# A minibinder against the glucose-specific EIIA domain

The surface this binder covers is a patch of largely hydrophobic β-strand side chains, bordered by loops that offer both nonpolar contacts and hydrogen-bonding groups. It belongs to the PTS EIIA type-1 domain of the PTS system glucose-specific EIIA component from Oceanobacillus iheyensis. All structures and effects on binding described here come from a prediction model, with none measured in the laboratory.

Target sequence: DPVFAQKMMGEGVAVKPANGEVISPVDGEVKLVFQTKHAIIVEAENNAEILIHIGLDTVNLEGEGFTAHVKDGDIVKVGDKLMSFDIATIEEKATSSITPIIISN

Starting binder, 66 residues: MIIKKFDSARDILREYPELRPNLEALARSPLGFYVGTYIDRNGRDKMVILVPDAGDAIVVMIRSLN

Computed backbone of the complex, before any changes:
């Protein structure tokens, strides 16, 4: 049964990734790559903080299937690759590959 | 705007005791993270996002609502 992404505070979307890559939606700075790599926070040039949370309940994978291509402090542009993940691993071991993107501004 | 990683929910409550209901909601979340609001000690409405990381760590994002 699909897990519904919850619309949060008026500015958020959920996507179902097709190819296991997360690219930056903005020009900005990487604020935090989570230790288990299931989430990343990017700060846009307008100071909006953007949380990209890969899949649902994916902290429990403890980093399995995730590869970071950036680190805290990196400057990024729209389209830069941030993270890769193995869709099959997430679909098998987590709740869902649906990926909320939440803008906190 | 605050983005801070805490080693545990207990450490969060030491600094932000008002977040207890939000942390309880996080524990029950089917999403594995929490987005919501709380009222701080000064009576101000705040947005909070709580995102688990490795071990017991939780990243807390807080901002004022305008």
């Amino acid at each position: 049964d699909p897990v519904f992404a919850q619309k949060m505070m008026g500015e958020g979307v959920a996507v179902k990734p097709a190819n296991g890559e997360v690219i930056s939606p903005v020009d900005g700075e990487v604020k935090l790559v989570f230790q288990t790599k299931h989430a990343i926070i990017v700060e846009a040039e307008n100071n909006a903080e953007i949380l990209i949370h890969i899949g649902l309940d994916t902290v429990n994978l403890e980093g399995e299937g995730f590869t970071a291509h950036v680190k805290d402090g990196d400057i990024v542009k729209v389209g830069d690759k941030l993270m890769s993940f193995d869709i099959a691993t997430i679909e098998e071991k987590a709740t869902s590959s649906i990926t909320p993107i939440i803008i906190s501004n | 705007m605050i983005i801070k990683k805490f080693d545990s929910a207990r450490d969060i409550l030491r600094e932000y005791p008002e977040l207890r209901p939000n942390l309880e909601a996080l524990a029950r979340s089917p999403l594995g993270f929490y987005v919501g609001t709380y009222i701080d000690r000064n009576g101000r409405d705040k947005m909070v996002i709580l995102v688990p990381d490795a071990g017991d760590a939780i990243v807390v994002m807080i901002r004022s609502l305008n």

The binder presents a β-sheet to this surface. Its Val51, Val59 and Met61 cover target Leu32, Phe34, Ile41 and Leu51, while a loop carrying its Leu31 and Phe33 lies alongside. Each trial mutates the working design, the best so far, and is compared with it.

## 1. M1N/D53V

M1N/D53V is strongly disfavored by the calculation. In the starting binder, Met1 rests against target Glu49 and Ser104. Binder Asp53, on strand 3, lies against target Phe34 and Gln35 and hydrogen-bonds to the Gln35 and Thr36 backbone and the Thr36 side chain. The mutant cannot be placed reliably. Valine's inability to make those bonds is a plausible cause, although M1N may contribute.

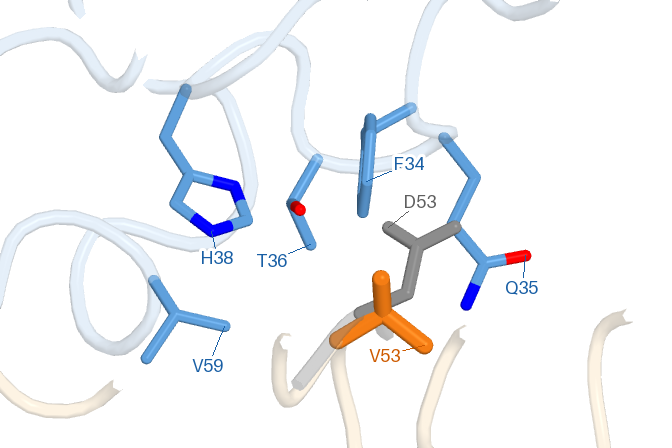
D53V beside target Phe34, Gln35 and Thr36, with the old side chain gray, the new one orange and target residues blue. The close-ups each come from a single predicted structure, whose polar contacts are dashed; only those that persist from model to model count as bonds in the text.

## 2. Y38F

The calculation strongly favors Y38F, which enters the working design. Neither ring at this strand 2 position keeps a contact with the target, so contacts do not explain the gain. Removing the hydroxyl may improve packing within the binder.

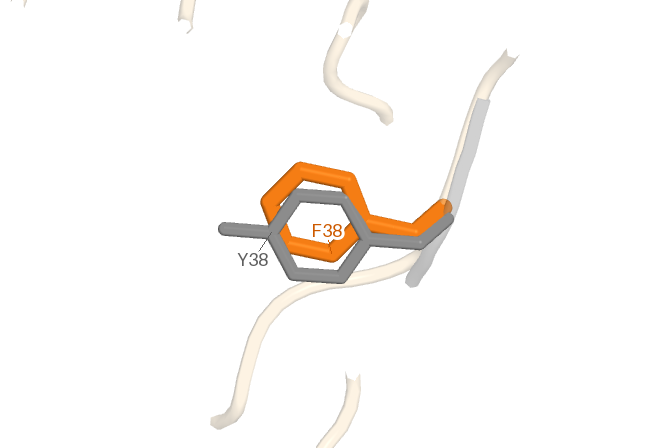
Y38F, with no target residue close enough to draw.

## 3. L19A

L19A is favored and is carried forward with Y38F. This binder loop residue has no stable target contact before or after. Elsewhere, binder Arg63 stops packing against target Ser104, which offers no evident reason for the improvement.

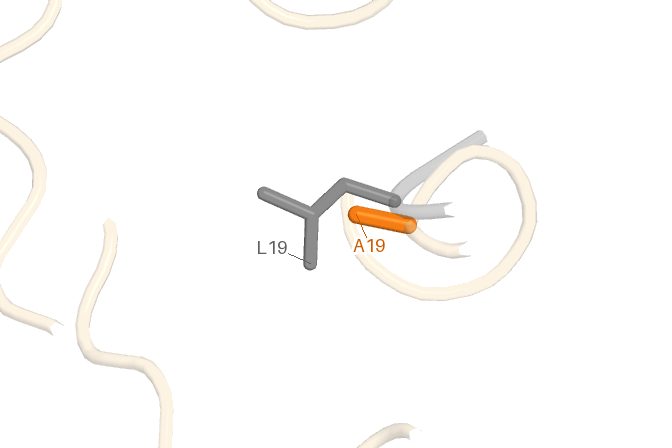
L19A, with no target residue in drawing range.

## 4. M47T/M61K

Together, M47T/M61K are heavily disfavored. Binder residue 47, on strand 3, still meets target Met9, and residue 61, on strand 4, still meets target Ile41. However, binder Ile3 leaves target Ile41 and Glu49, and the backbone hydrogen bond from binder Leu31 to target Asp57 disappears, while new contacts form with target Val3, Phe4 and Lys7. A charge beside hydrophobic Ile41 may shift the binder, but the threonine could also be responsible.

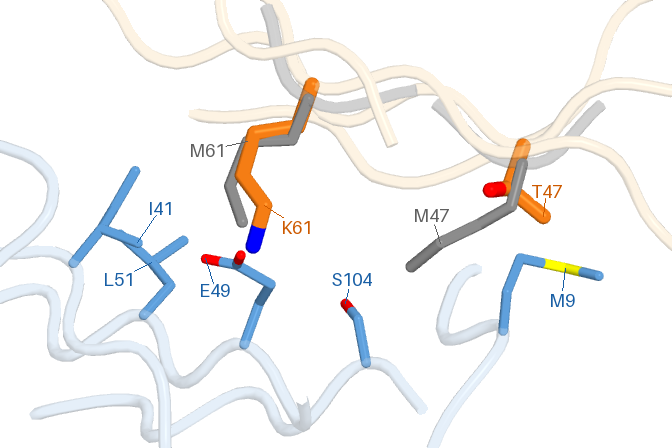
M47T and M61K with target Met9, Ile41, Glu49, Leu51 and Ser104.

## 5. I2V

The calculation is indifferent to I2V, so isoleucine stays. Neither side chain at this strand 1 position engages the target steadily. Binder Phe33 picks up target Phe4 and Met8, and binder Arg63 moves its hydrogen bond from the side chain of target Ser104 to its backbone, without net benefit.

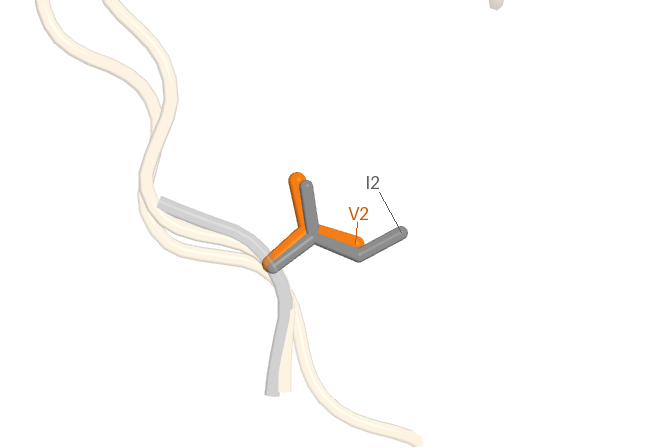
I2V, with no target residue near enough to show.

## 6. Y34D/D45R

Y34D/D45R is disfavored by a wide margin. These positions, on binder strands 2 and 3, make no persistent target contact in either form. Even so, binder Val51 loses target Leu51, and the hydrogen bonds from binder Leu31 and Arg63 to target Asp57 and the Ser104 side chain go, Arg63 turning to the backbone instead. The altered charges may disturb the sheet indirectly.

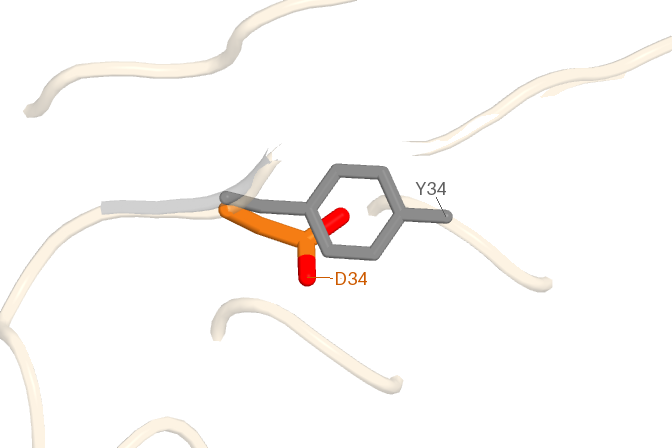
Y34D, with no target residue close enough to appear.

## 7. P21D/M47L

The calculation disfavors P21D/M47L. Binder Met47 packs against target Met9, whereas leucine only grazes Met9 and Ser104, and binder Val51 again loses target Leu51. Binder position 21, in helix 2, has no steady target partner either way. Leucine's shorter reach could matter, as could replacing the helix's proline.

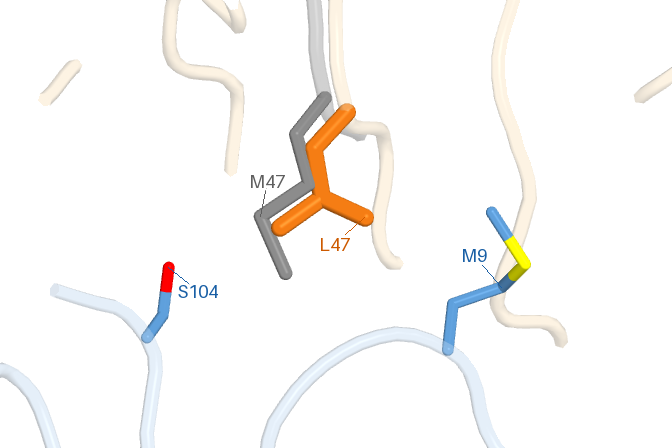
M47L near target Met9 and Ser104.

## 8. A54T/M61L

With A54T/M61L, the design is strongly disfavored. Beforehand, binder Ala54 on strand 3 sits against target Gln35, and binder Met61 against target Ile41; afterwards, the model finds no dependable arrangement of the complex. Both replacements introduce branching that might fit poorly, but their effects cannot be separated.

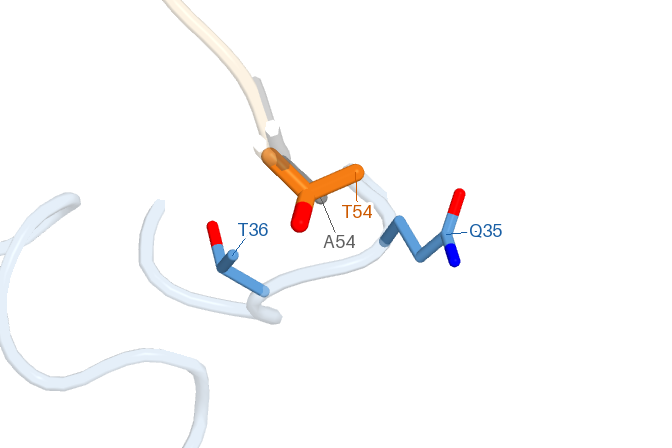
A54T beside target Gln35 and Thr36.

## 9. M1Y/D53T

M1Y/D53T is sharply disfavored by the calculation. The working design has Met1 against target Glu49 and Asp53 bonded to target Gln35 and Thr36, while the mutant's placement is too uncertain to assign contacts. Threonine is polar but probably cannot replace a carboxylate that accepts several hydrogen bonds at once. Again, Met1 changes too.

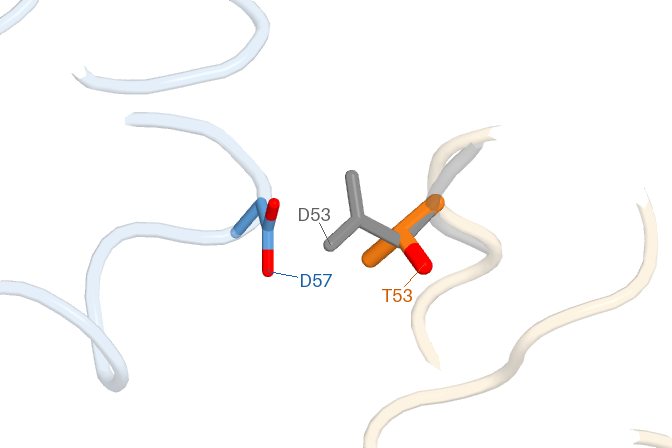
D53T with target Asp57, the old binder laid onto the new pose.

## 10. V35M

V35M is neither favored nor disfavored, and is not kept. On binder strand 2, valine touches target Met8, while the longer methionine reaches Met9 and Ile102. Target Leu51 passes from binder Val51 to Met61, and binder Arg63 leaves target Asn105. This looks like an even exchange of packing.

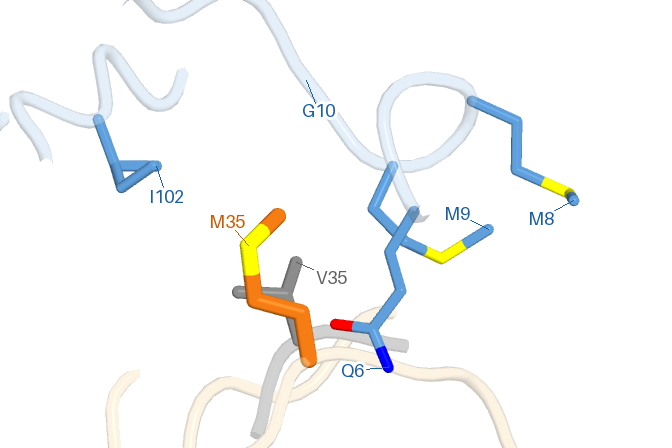
V35M among target Met8, Met9, Gly10 and Ile102.

## 11. M47R/A57S

The calculation slightly favors M47R/A57S, and both mutations join the working design. Binder residue 47 trades packing against target Met9 for a hydrogen bond to the backbone of target Ile103, while binder Arg63 loses its bond to target Ser104. Arginine is long and well suited to donating to a backbone carbonyl, which may explain the small gain. Binder residue 57, on strand 4, has no regular target contact in either form, though an indirect contribution remains possible.

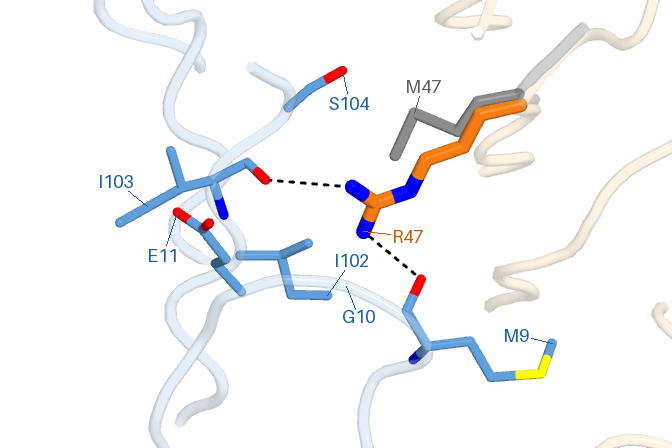
M47R with target Met9, Glu11, Ile103 and Ser104.

## 12. V51I/G55P

V51I/G55P comes out disfavored. On binder strand 3, isoleucine keeps valine's contacts with target Phe34 and Leu51, and the new loop proline brushes target Gln35, where glycine had no stable contact. Binder Ala54 loses Gln35 and Arg47 loses its bond to target Ile103, although contacts with target Asp57 and Met8 appear. Extra bulk or a stiffer loop may seat the sheet less well.

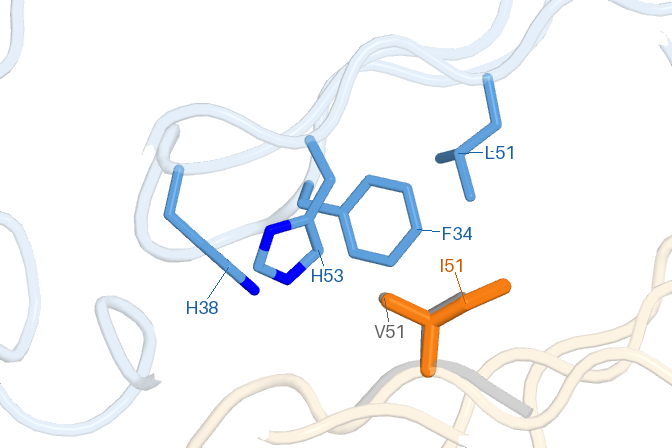
V51I with target Phe34, His38, Leu51 and His53.

## 13. M61S

M61S leaves the calculation essentially unmoved, and methionine is retained. Serine gives up packing against target Ile41 and Leu51 but hydrogen-bonds to target Glu49. Among other shifts, binder Arg47 switches from target Ile103 to Ser104, and binder Leu31 loses its bond to target Asp57. The site seems to lie at the hydrophobic patch's edge, where a polar contact can compensate.

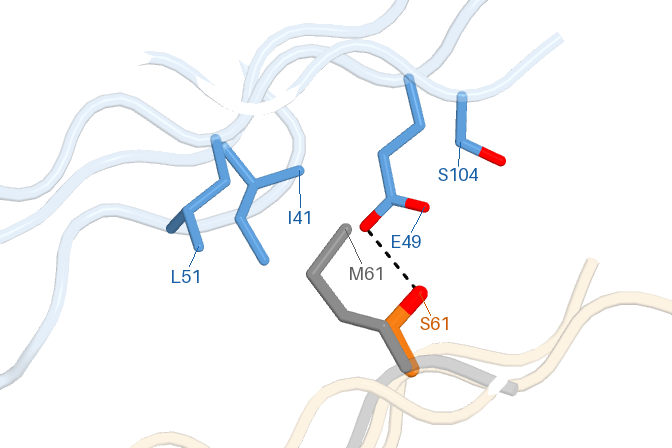
M61S near target Ile41, Glu49 and Leu51.

## 14. F33N

F33N is disfavored by the calculation. From its binder loop, phenylalanine lies against target His53, Pro100 and Ile102; asparagine keeps only His53. The bond from binder Leu31 to target Asp57 also goes, as does binder Pro52's contact with target Val59. New contacts with target Met9 and Gly10 apparently cannot make up for a ring covering this largely nonpolar site.

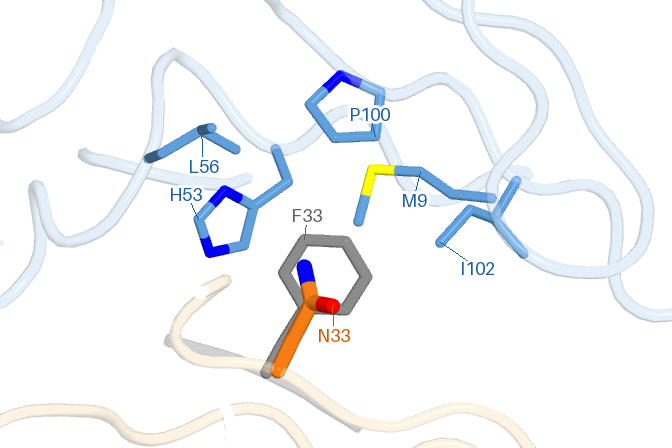
F33N with target His53, Leu56, Pro100 and Ile102.

## 15. D53F/A54S

The calculation heavily disfavors D53F/A54S. The original binder pair engages the target loop from Phe34 to Thr36, and the mutant has no trustworthy docking position. Phenylalanine adds bulk and removes the side-chain hydrogen bonds, consistent with a need for aspartate, although the serine may share the blame.

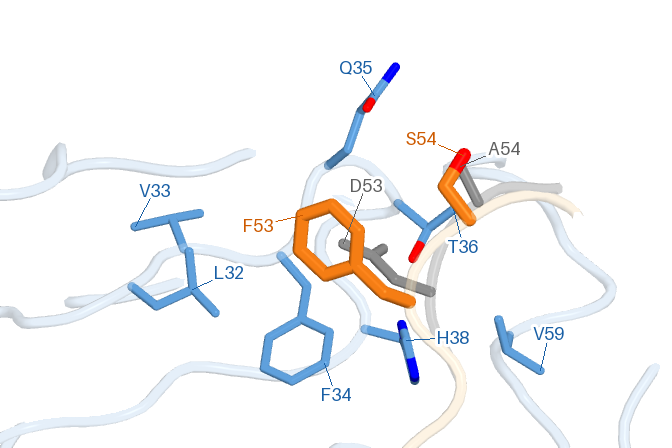
D53F and A54S beside target Phe34, Gln35, Thr36 and His38.

## 16. F33T

F33T is disfavored, so phenylalanine remains. Threonine only skims target His53 and loses Pro100 and Ile102. Binder Val35 picks up Ile102, but binder Leu31 again loses its bond to target Asp57. As with asparagine, a small polar residue seems unable to fill the site and support the loop.

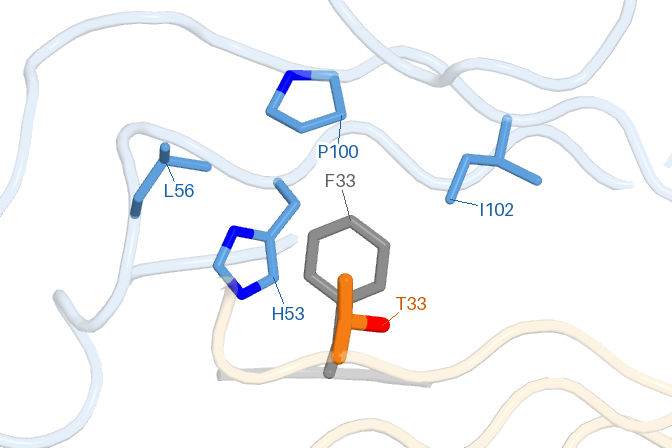
F33T near target His53, Leu56, Pro100 and Ile102.

## The final design and what the target wants

The best design comes from trial 11 and carries L19A/Y38F/M47R/A57S. The calculation strongly favors it over the start and models its interface confidently.

Final sequence: MIIKKFDSARDILREYPEARPNLEALARSPLGFYVGTFIDRNGRDKRVILVPDAGDSIVVMIRSLN

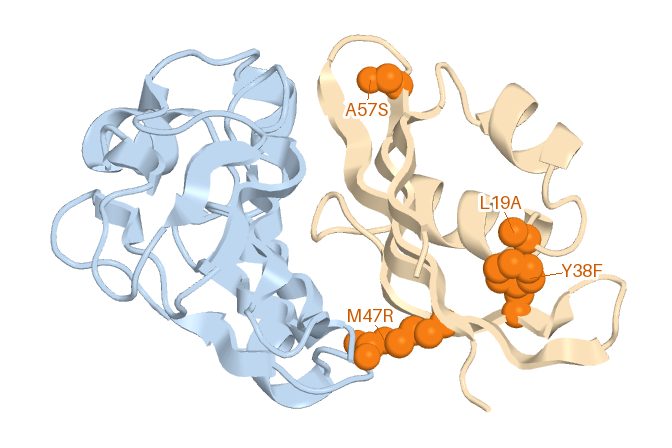
The final complex, with the target pale blue, the binder pale orange and side chains that differ from the start as orange spheres.

The predictions favor a binder with a hydrophobic center and hydrogen bonds at its rim. The clearest interface preference is for phenylalanine over small polar residues at binder position 33, against target His53, Pro100 and Ile102. Binder Ile3, Val51 and Val59 supply further nonpolar cover, while position 61 accepts either methionine or a hydrogen-bonding serine.

At the rim, the predictions favor keeping binder Asp53 and a small Ala54 against target Gln35 and its loop. Every trial altering either loses a reliable pose, though neither is mutated alone. Binder Arg47, reaching the target backbone, is slightly favored in company with Ser57. The pairs M47T/M61K, P21D/M47L and V51I/G55P are best avoided.

Binder positions without steady target contacts matter as well. The predictions favor Phe38 and Ala19 and strongly disfavor Y34D/D45R, which suggests that predicted binding also depends on how the binder's own fold holds its sheet in place.